The target is a fibronectin type III domain protein from Archangiaceae.

Target sequence: MDNLGPTVAITSPANGSSVFLSTAIQATAADNNAVTQVVFYDGATVIGTDTSAPYSLNWSTLFVSKGQHTLTARATDSAGNVTTSAPVVVTVH

Starting nanobody, numbered sequentially along the chain: QVQLQESGGGSVQAGGSLKLSCAASGRTFNIFRMGWFRQAPGQDREFVATIAWLGGTDYADSVKGRFTISRDNAKNTGYLQMNSLKPEDTAVYYCAALRYSDDSQNNYSVYWGQGTQVTVSS

Modelled complex:
């Protein structure tokens, strides 16, 4: 019986950092069952999905307001378990 | 290639309204975001509003409560309803679209329209 959900964390950008133009959002995710996807969020808005490691998104800040944005990554494993990462707050200039 | 065509610009008096349209054609599959930007003479192009495929929106503080972005995904067309217009809103308004490649969401391209003039008289 596999009741453990995946682990997931955003590894870049750093919490509290500033972002100009674009940045790679990078995440690690792991599980006893295969991780099937990582979905990246800005607040409640999906900003991208990656289905294979290494999990990353080339995030353009052209299409976001200036100021603070809260990023999360949500990992799903093959058993359907879902885990959301700790938030990373960035400032878009 | 995606081509964007803006329409709906023009001249109005302060307090008036305009609705801009941005029609996308060409390889329009996987347009993930559409947005509006504006540029007044002698100023940098600034963000106005954006809408994601699933409807999440974001606005510049200067237009919140007055402008509303929307999109019709079946028509590959975005809209910007501009109410309570002020002379400060005078600018060329540009539509932009972000399209993912067909292979993955890690790669995207940004496309720009040619712009439409909005002039707000006091």
């Amino acid at each position: 019986m596999d009741n453990l959900g995946p682990t997931v964390a955003i590894t870049s950008p750093a919490n509290g950092s500033s972002v100009f133009l674009s940045t790679a959002i990078q995440a690690t995710a792991a599980d006893n069952n295969a991780v099937t996807q990582v979905v990246f969020y800005d607040g409640a808005t999906v900003i991208g999905t990656d289905t294979s490691a290494p999990y990353s998104l080339n995030w353009s800040t052209l299409f976001v307001s200036k100021g603070q944005h809260t990023l999360t990554a949500r990992a799903t494993d093959s058993a359907g378990n879902v885990t959301t990462s700790a938030p990373v707050v960035v400032t878009v200039h | 290639q995606v081509q964007l065509q803006e329409s709906g610009g023009g001249s109005v008096q302060a307090g008036g309204s305009l609705k801009l349209s941005c029609a996308a054609s060409g390889r329009t599959f996987n347009i993930f975001r559409m947005g509006w930007f504006r540029q007044a003479p002698g100023q940098d192009r600034e963000f106005v509003a954006t809408i994601a495929w699933l409807g999440g929106t974001d606005y510049a503080d200067s237009v919140k409560g007055r402008f509303t972005i929307s999109r019709d995904n079946a028509k590959n067309t975005g809209y910007l309803q501009m109410n309570s217009l002020k002379p400060e809103d005078t600018a060329v308004y540009y539509c932009a679209a972000l399209r993912y490649s067909d292979d993955s969401q890690n790669n995207y391209s940004v496309y720009w329209g040619q712009g439409t003039q909005v002039t707000v008289s006091s």

All structures and binding effects described here are computed, and none has been measured.

## Variant 1: G56S + Y108L

G56S + Y108L is predicted to be strongly deleterious. In the starting design, the binder's G56 in CDR2 only grazes target T45, while Y108 in CDR3 lies against target N58 and S60. The variant has no reliable docked pose. Leucine may cover that strand less well than a flat ring, or the loop may need glycine's flexibility. The starting design remains the running best.

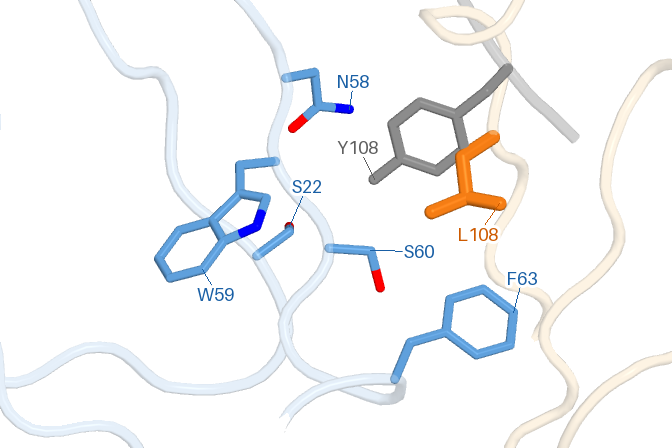
Y108L near target N58, S60 and F63, with the old side chain in gray, the new one in orange and target residues in blue. In every panel, a dashed line is a polar contact in that particular model; the description keeps to bonds found in a majority of the models.

## Variant 2: D58S + Y100F

D58S + Y100F gives a large predicted loss, with no dependable pose. The binder's D58 in CDR2 hydrogen-bonds to the backbone and side chain of target S65, and serine may be too short to do the same. Y100 in CDR3 sits at the fringe of target I47 and L57 and loses only its hydroxyl. Neither mutation is kept.

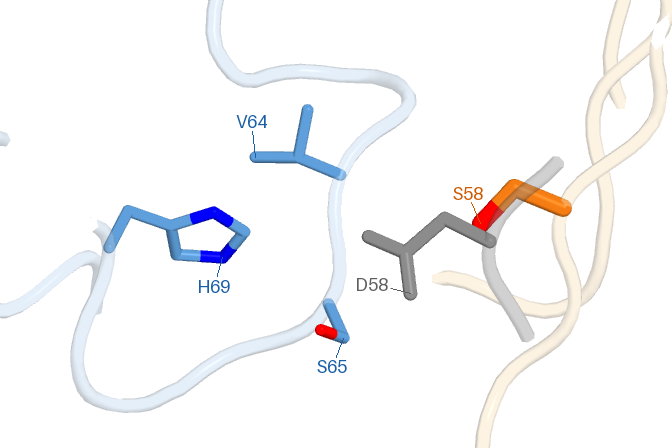
D58S beside target V64, S65 and H69.

## Variant 3: Y108H + V110A

With Y108H + V110A, the modelled interaction gets much weaker and the placement becomes uncertain. Histidine offers target N58 and S60 a smaller, more polar ring. Alanine trims a CDR3 valine that packs against target L62 and F63. Either could reduce the buried surface, and both are dropped.

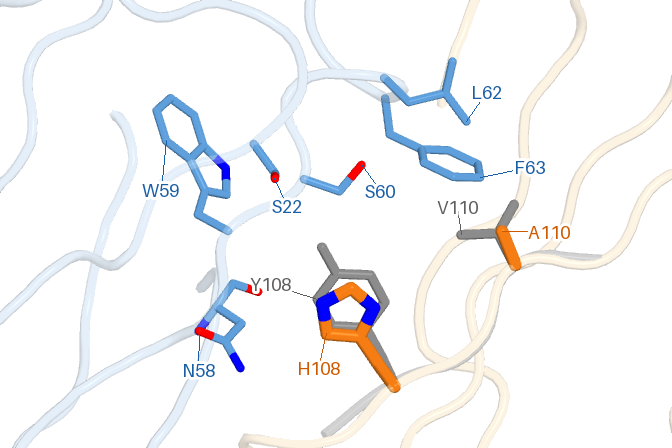
Y108H + V110A laid onto the earlier pose, near target N58, S60, L62 and F63.

## Variant 4: A96T

A96T alone is predicted to be strongly deleterious. A96, at the base of CDR3, touches target F63, whose ring is also surrounded by the binder's R33, F37, F47, T50, L98 and V110. No trustworthy pose emerges, but a branched, polar side chain plausibly crowds this largely hydrophobic pocket. Alanine stays.

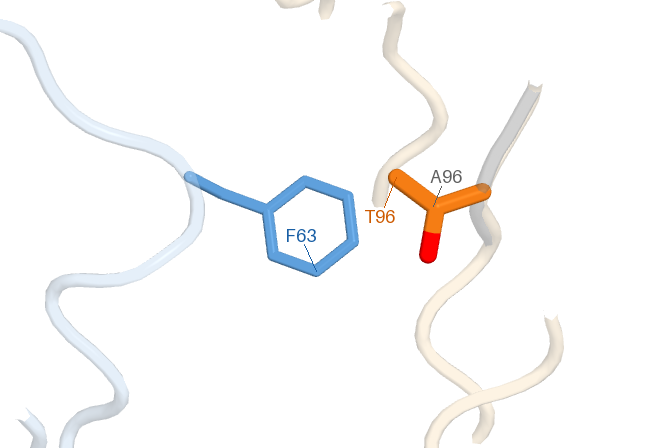
A96T laid onto the earlier pose, next to target F63.

## Variant 5: R33V

R33V is predicted to be beneficial. This CDR1 position packs against target F63 both before and after, but a compact hydrocarbon now replaces a long, charged side chain. Elsewhere in the binder, T50 gains a hydrogen bond to the F63 backbone, D58 reaches target V64, and Y108 reaches target S22. The target loop seems to seat better without the arginine. R33V becomes the running best.

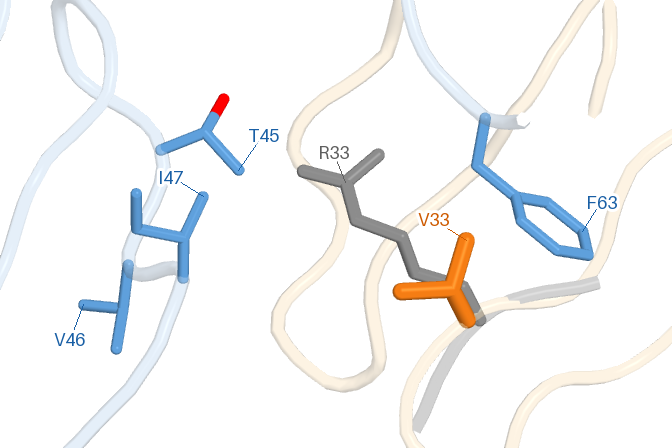
R33V with target F63 and the T45 to I47 stretch.

## Variant 6: D58Q

D58Q weakens the modelled interaction. The binder's D58 lies close to the like charge of target D42, and glutamine replaces that repulsion with a hydrogen bond while keeping the bonds to target S65 and the contact with V64. However, packing against S65 is lost, as is the contact of binder Y108 with target S22. The shorter aspartate may simply fit better, though the contacts do not fully explain the result. D58 is retained.

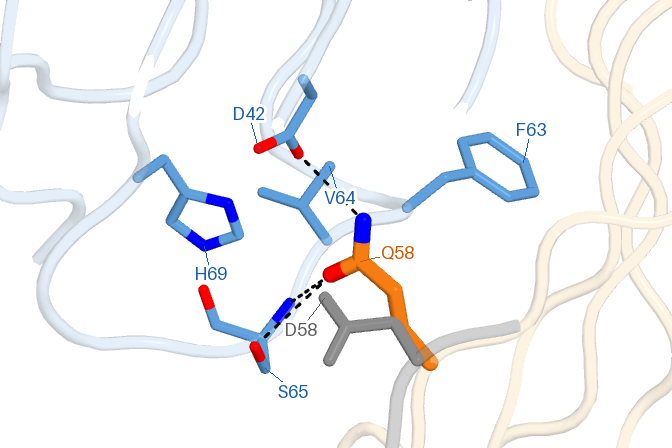
D58Q among target D42, V64 and S65.

## Variant 7: V33I + S104N

V33I + S104N is predicted to be neutral. Isoleucine packs against target F63 as valine does, suggesting room for a slightly larger aliphatic group. In CDR3, S104 only skims target S56, and asparagine is just as peripheral beside target D50, T51 and S52. The running best still carries only R33V.

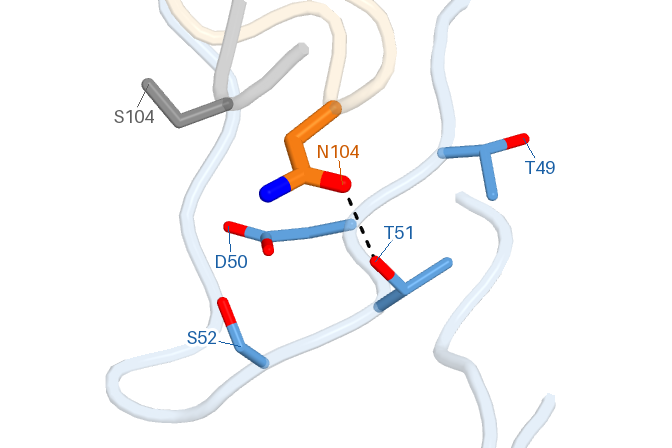
S104N near target D50, T51 and S52.

## Variant 8: F32R + D58L

A large predicted loss follows F32R + D58L, and the binder finds no convincing pose. Arginine puts a charge where F32 in CDR1 rests on the hydrophobic target residues V46 and I47. Leucine cannot make the side-chain hydrogen bonds that D58 forms with target S65. Either may be responsible, and neither is carried forward.

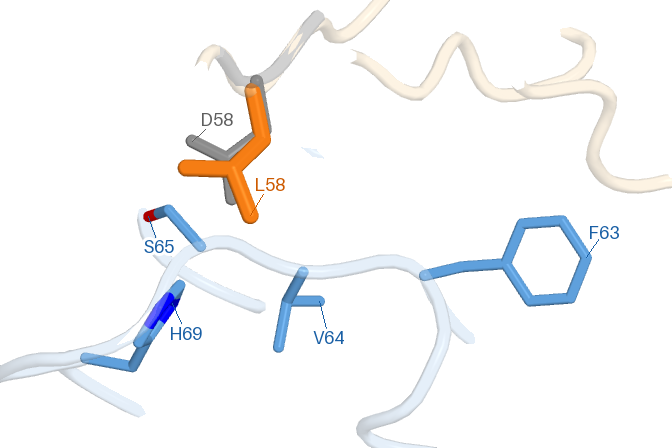
D58L laid onto the earlier pose, beside target V64 and S65.

## Variant 9: G56Y + Y108F

G56Y + Y108F is predicted to be strongly deleterious, leaving the pose unresolved. Tyrosine adds considerable bulk where glycine just brushes target T45. Phenylalanine keeps the ring that lies on target S22, N58 and S60 and removes only the hydroxyl. G56Y is the more drastic change, but this pair cannot separate the two. The running best is unchanged.

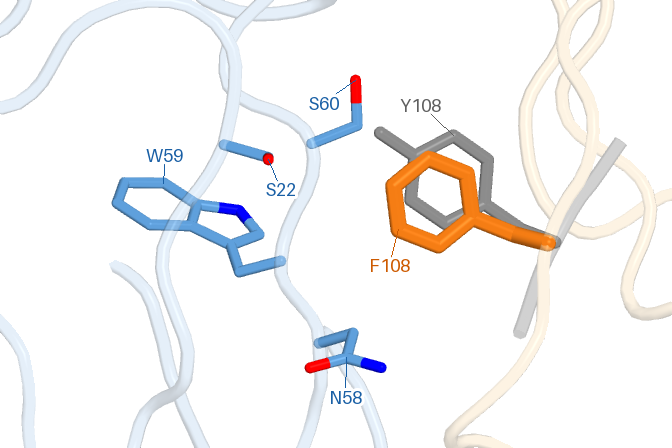
Y108F near target S22, N58 and S60.

## Variant 10: A52M + Y108R

The modelled interaction is far weaker with A52M + Y108R, again without a reliable pose. A52 in CDR2 has only marginal contact with target T45 and V46, yet methionine may not fit there. Arginine replaces the ring on target S22, N58 and S60 with a flexible, charged chain. Both are discarded.

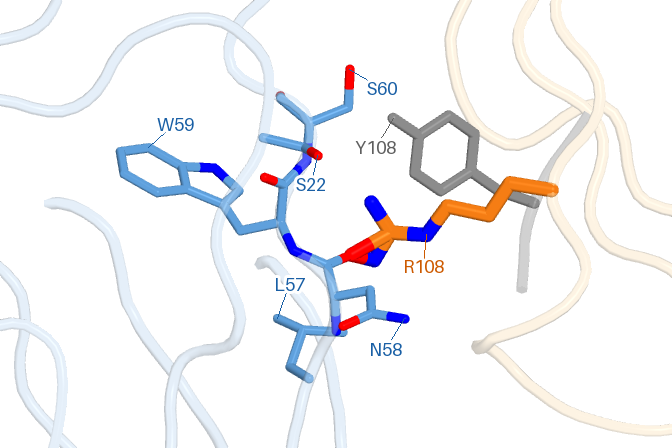
Y108R near target S22, N58 and S60.

## Variant 11: V33T + Y100P

V33T + Y100P brings a large predicted loss, and docking is uncertain. Threonine has valine's shape but puts a hydroxyl beside target F63. In the running best, Y100 packs against target L57 and hydrogen-bonds to the backbone of target N58. Proline lacks both the ring and the hydroxyl that tyrosine offers, and it may also bend CDR3. V33 and Y100 stay.

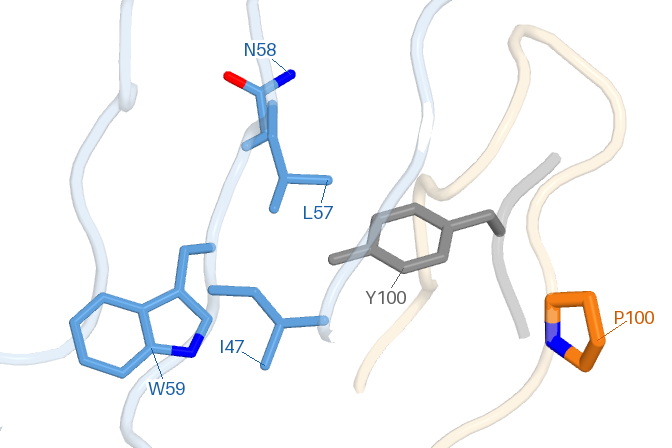
Y100P near target I47, L57 and N58.

## Variant 12: Q105T + N106M

Q105T + N106M yields a predicted gain. At CDR3 position 105, glutamine packs against target G48 and L57 and hydrogen-bonds to the T49 backbone. Threonine instead packs against target D50 and L57, with hydrogen bonds to D50 and the S56 backbone. At 106, methionine gives up asparagine's bond to target S56 but lies across S56, L57 and N58.

Both positions keep their main-chain hydrogen bonds to target N58. Binder Y100 also gains packing on N58, while Y108 loses touch with target S22. Closer coverage of this strand probably explains the gain, though neither mutation can be credited alone. Both join R33V in the running best.

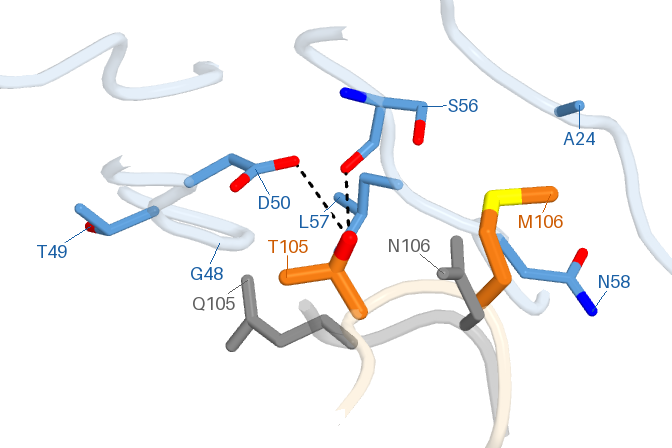
Q105T + N106M beside target D50, S56, L57 and N58.

## Variant 13: A96N

A96N is predicted to be strongly deleterious and gives no credible pose. Like threonine earlier, asparagine puts a larger, polar group where alanine meets target F63. The two single mutations suggest that this pocket has little tolerance for extra bulk, polarity or both. A96 is kept.

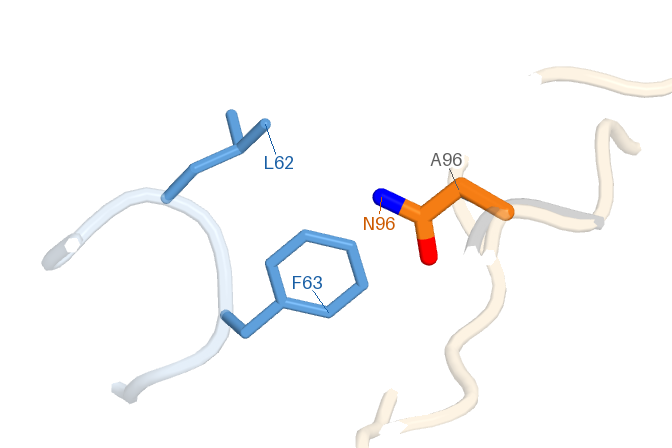
A96N laid onto the earlier pose, near target L62 and F63.

## Variant 14: F32W + G56Y

F32W + G56Y makes the modelled interaction much weaker. F32 packs against target V46, I47 and G48, and tryptophan loses the I47 contact. Tyrosine at 56 now packs against target A44 and T45, so added contact does not ensure a predicted gain. Every variant replacing G56 has fared poorly, which hints that CDR2 needs glycine, although each also carried another mutation. Neither change is adopted.

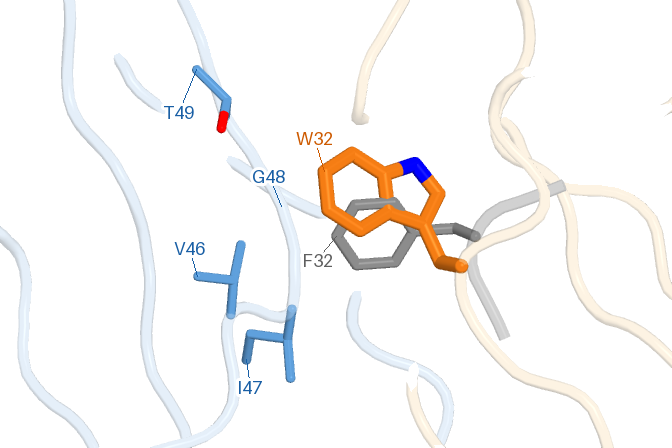
F32W against target V46, I47 and G48.

## Variant 15: F32N + Y108F

F32N + Y108F is predicted to be beneficial. Asparagine trades the ring's packing on target V46, I47 and G48 for a hydrogen bond to the I47 backbone, suggesting that a small polar group can suit this strand. F108 keeps contact with target N58 and S60 and regains S22.

The share of each mutation is unknown. Still, the hydroxyl at 108 appears dispensable, which points toward G56Y as the problem in variant 9, although the background differs. Both mutations enter the running best.

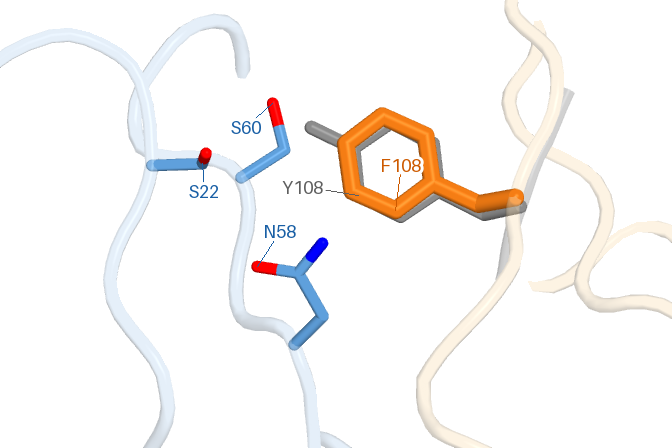
Y108F against target S22, N58 and S60.

## Variant 16: V110I

V110I leaves the modelled interaction essentially unchanged. Valine here touches target F63, and isoleucine extends to L62 as well. The pocket seems to accept the extra carbon without profiting from it, so V110 stays.

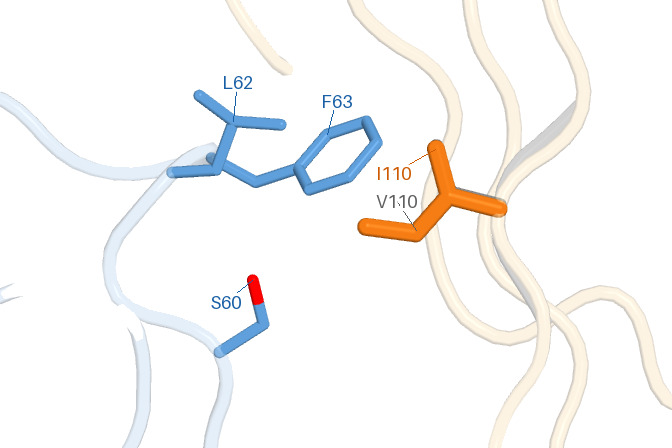
V110I beside target L62 and F63.

## The overall best

The best design is variant 15, carrying F32N + R33V + Q105T + N106M + Y108F. It shows a large predicted gain over the start, and its interface is modelled with confidence.

Final sequence: QVQLQESGGGSVQAGGSLKLSCAASGRTFNINVMGWFRQAPGQDREFVATIAWLGGTDYADSVKGRFTISRDNAKNTGYLQMNSLKPEDTAVYYCAALRYSDDSTMNFSVYWGQGTQVTVSS

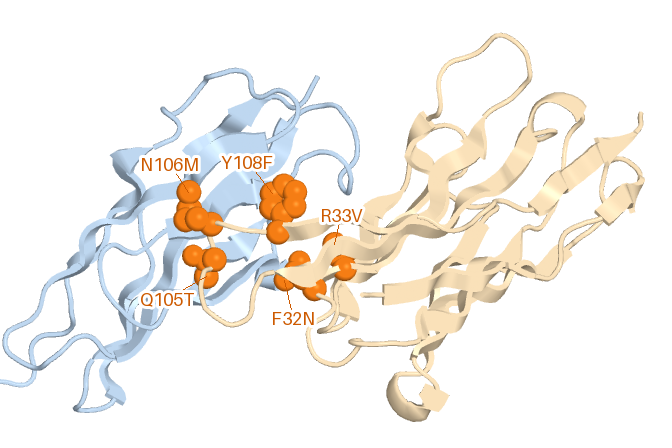
The whole final complex, with the target in pale blue, the binder in pale orange and the side chains that differ from the start as orange spheres.

## What the predictions favor

The predictions favor a snug, mostly hydrophobic pocket for target L62 and F63, formed by binder V33, F37, F47, T50, A96, L98, V110 and W112. Valine or isoleucine suits 33 and 110, while 96 does best as alanine. Beside the pocket, aspartate at binder 58 is the preferred partner for target S65, despite the nearby target D42.

Along target S56 to S60, the models favor main-chain hydrogen bonds from binder 105 and 106 to N58, with threonine and methionine packing alongside. Tyrosine at 100 covers target L57 and N58, and a six-membered aromatic ring at 108 covers N58 and S60. At the edge, asparagine at binder 32 can bond to the target I47 backbone.

The clearest things to avoid are arginine at 33, larger polar residues at 96 and glutamine at 58. Replacing G56 or Y100, putting serine or leucine at 58, enlarging 32 or 52, placing threonine at 33, shrinking 110, and using leucine, histidine or arginine at 108 also accompany predicted losses, but only in pairs, so those warnings are less certain.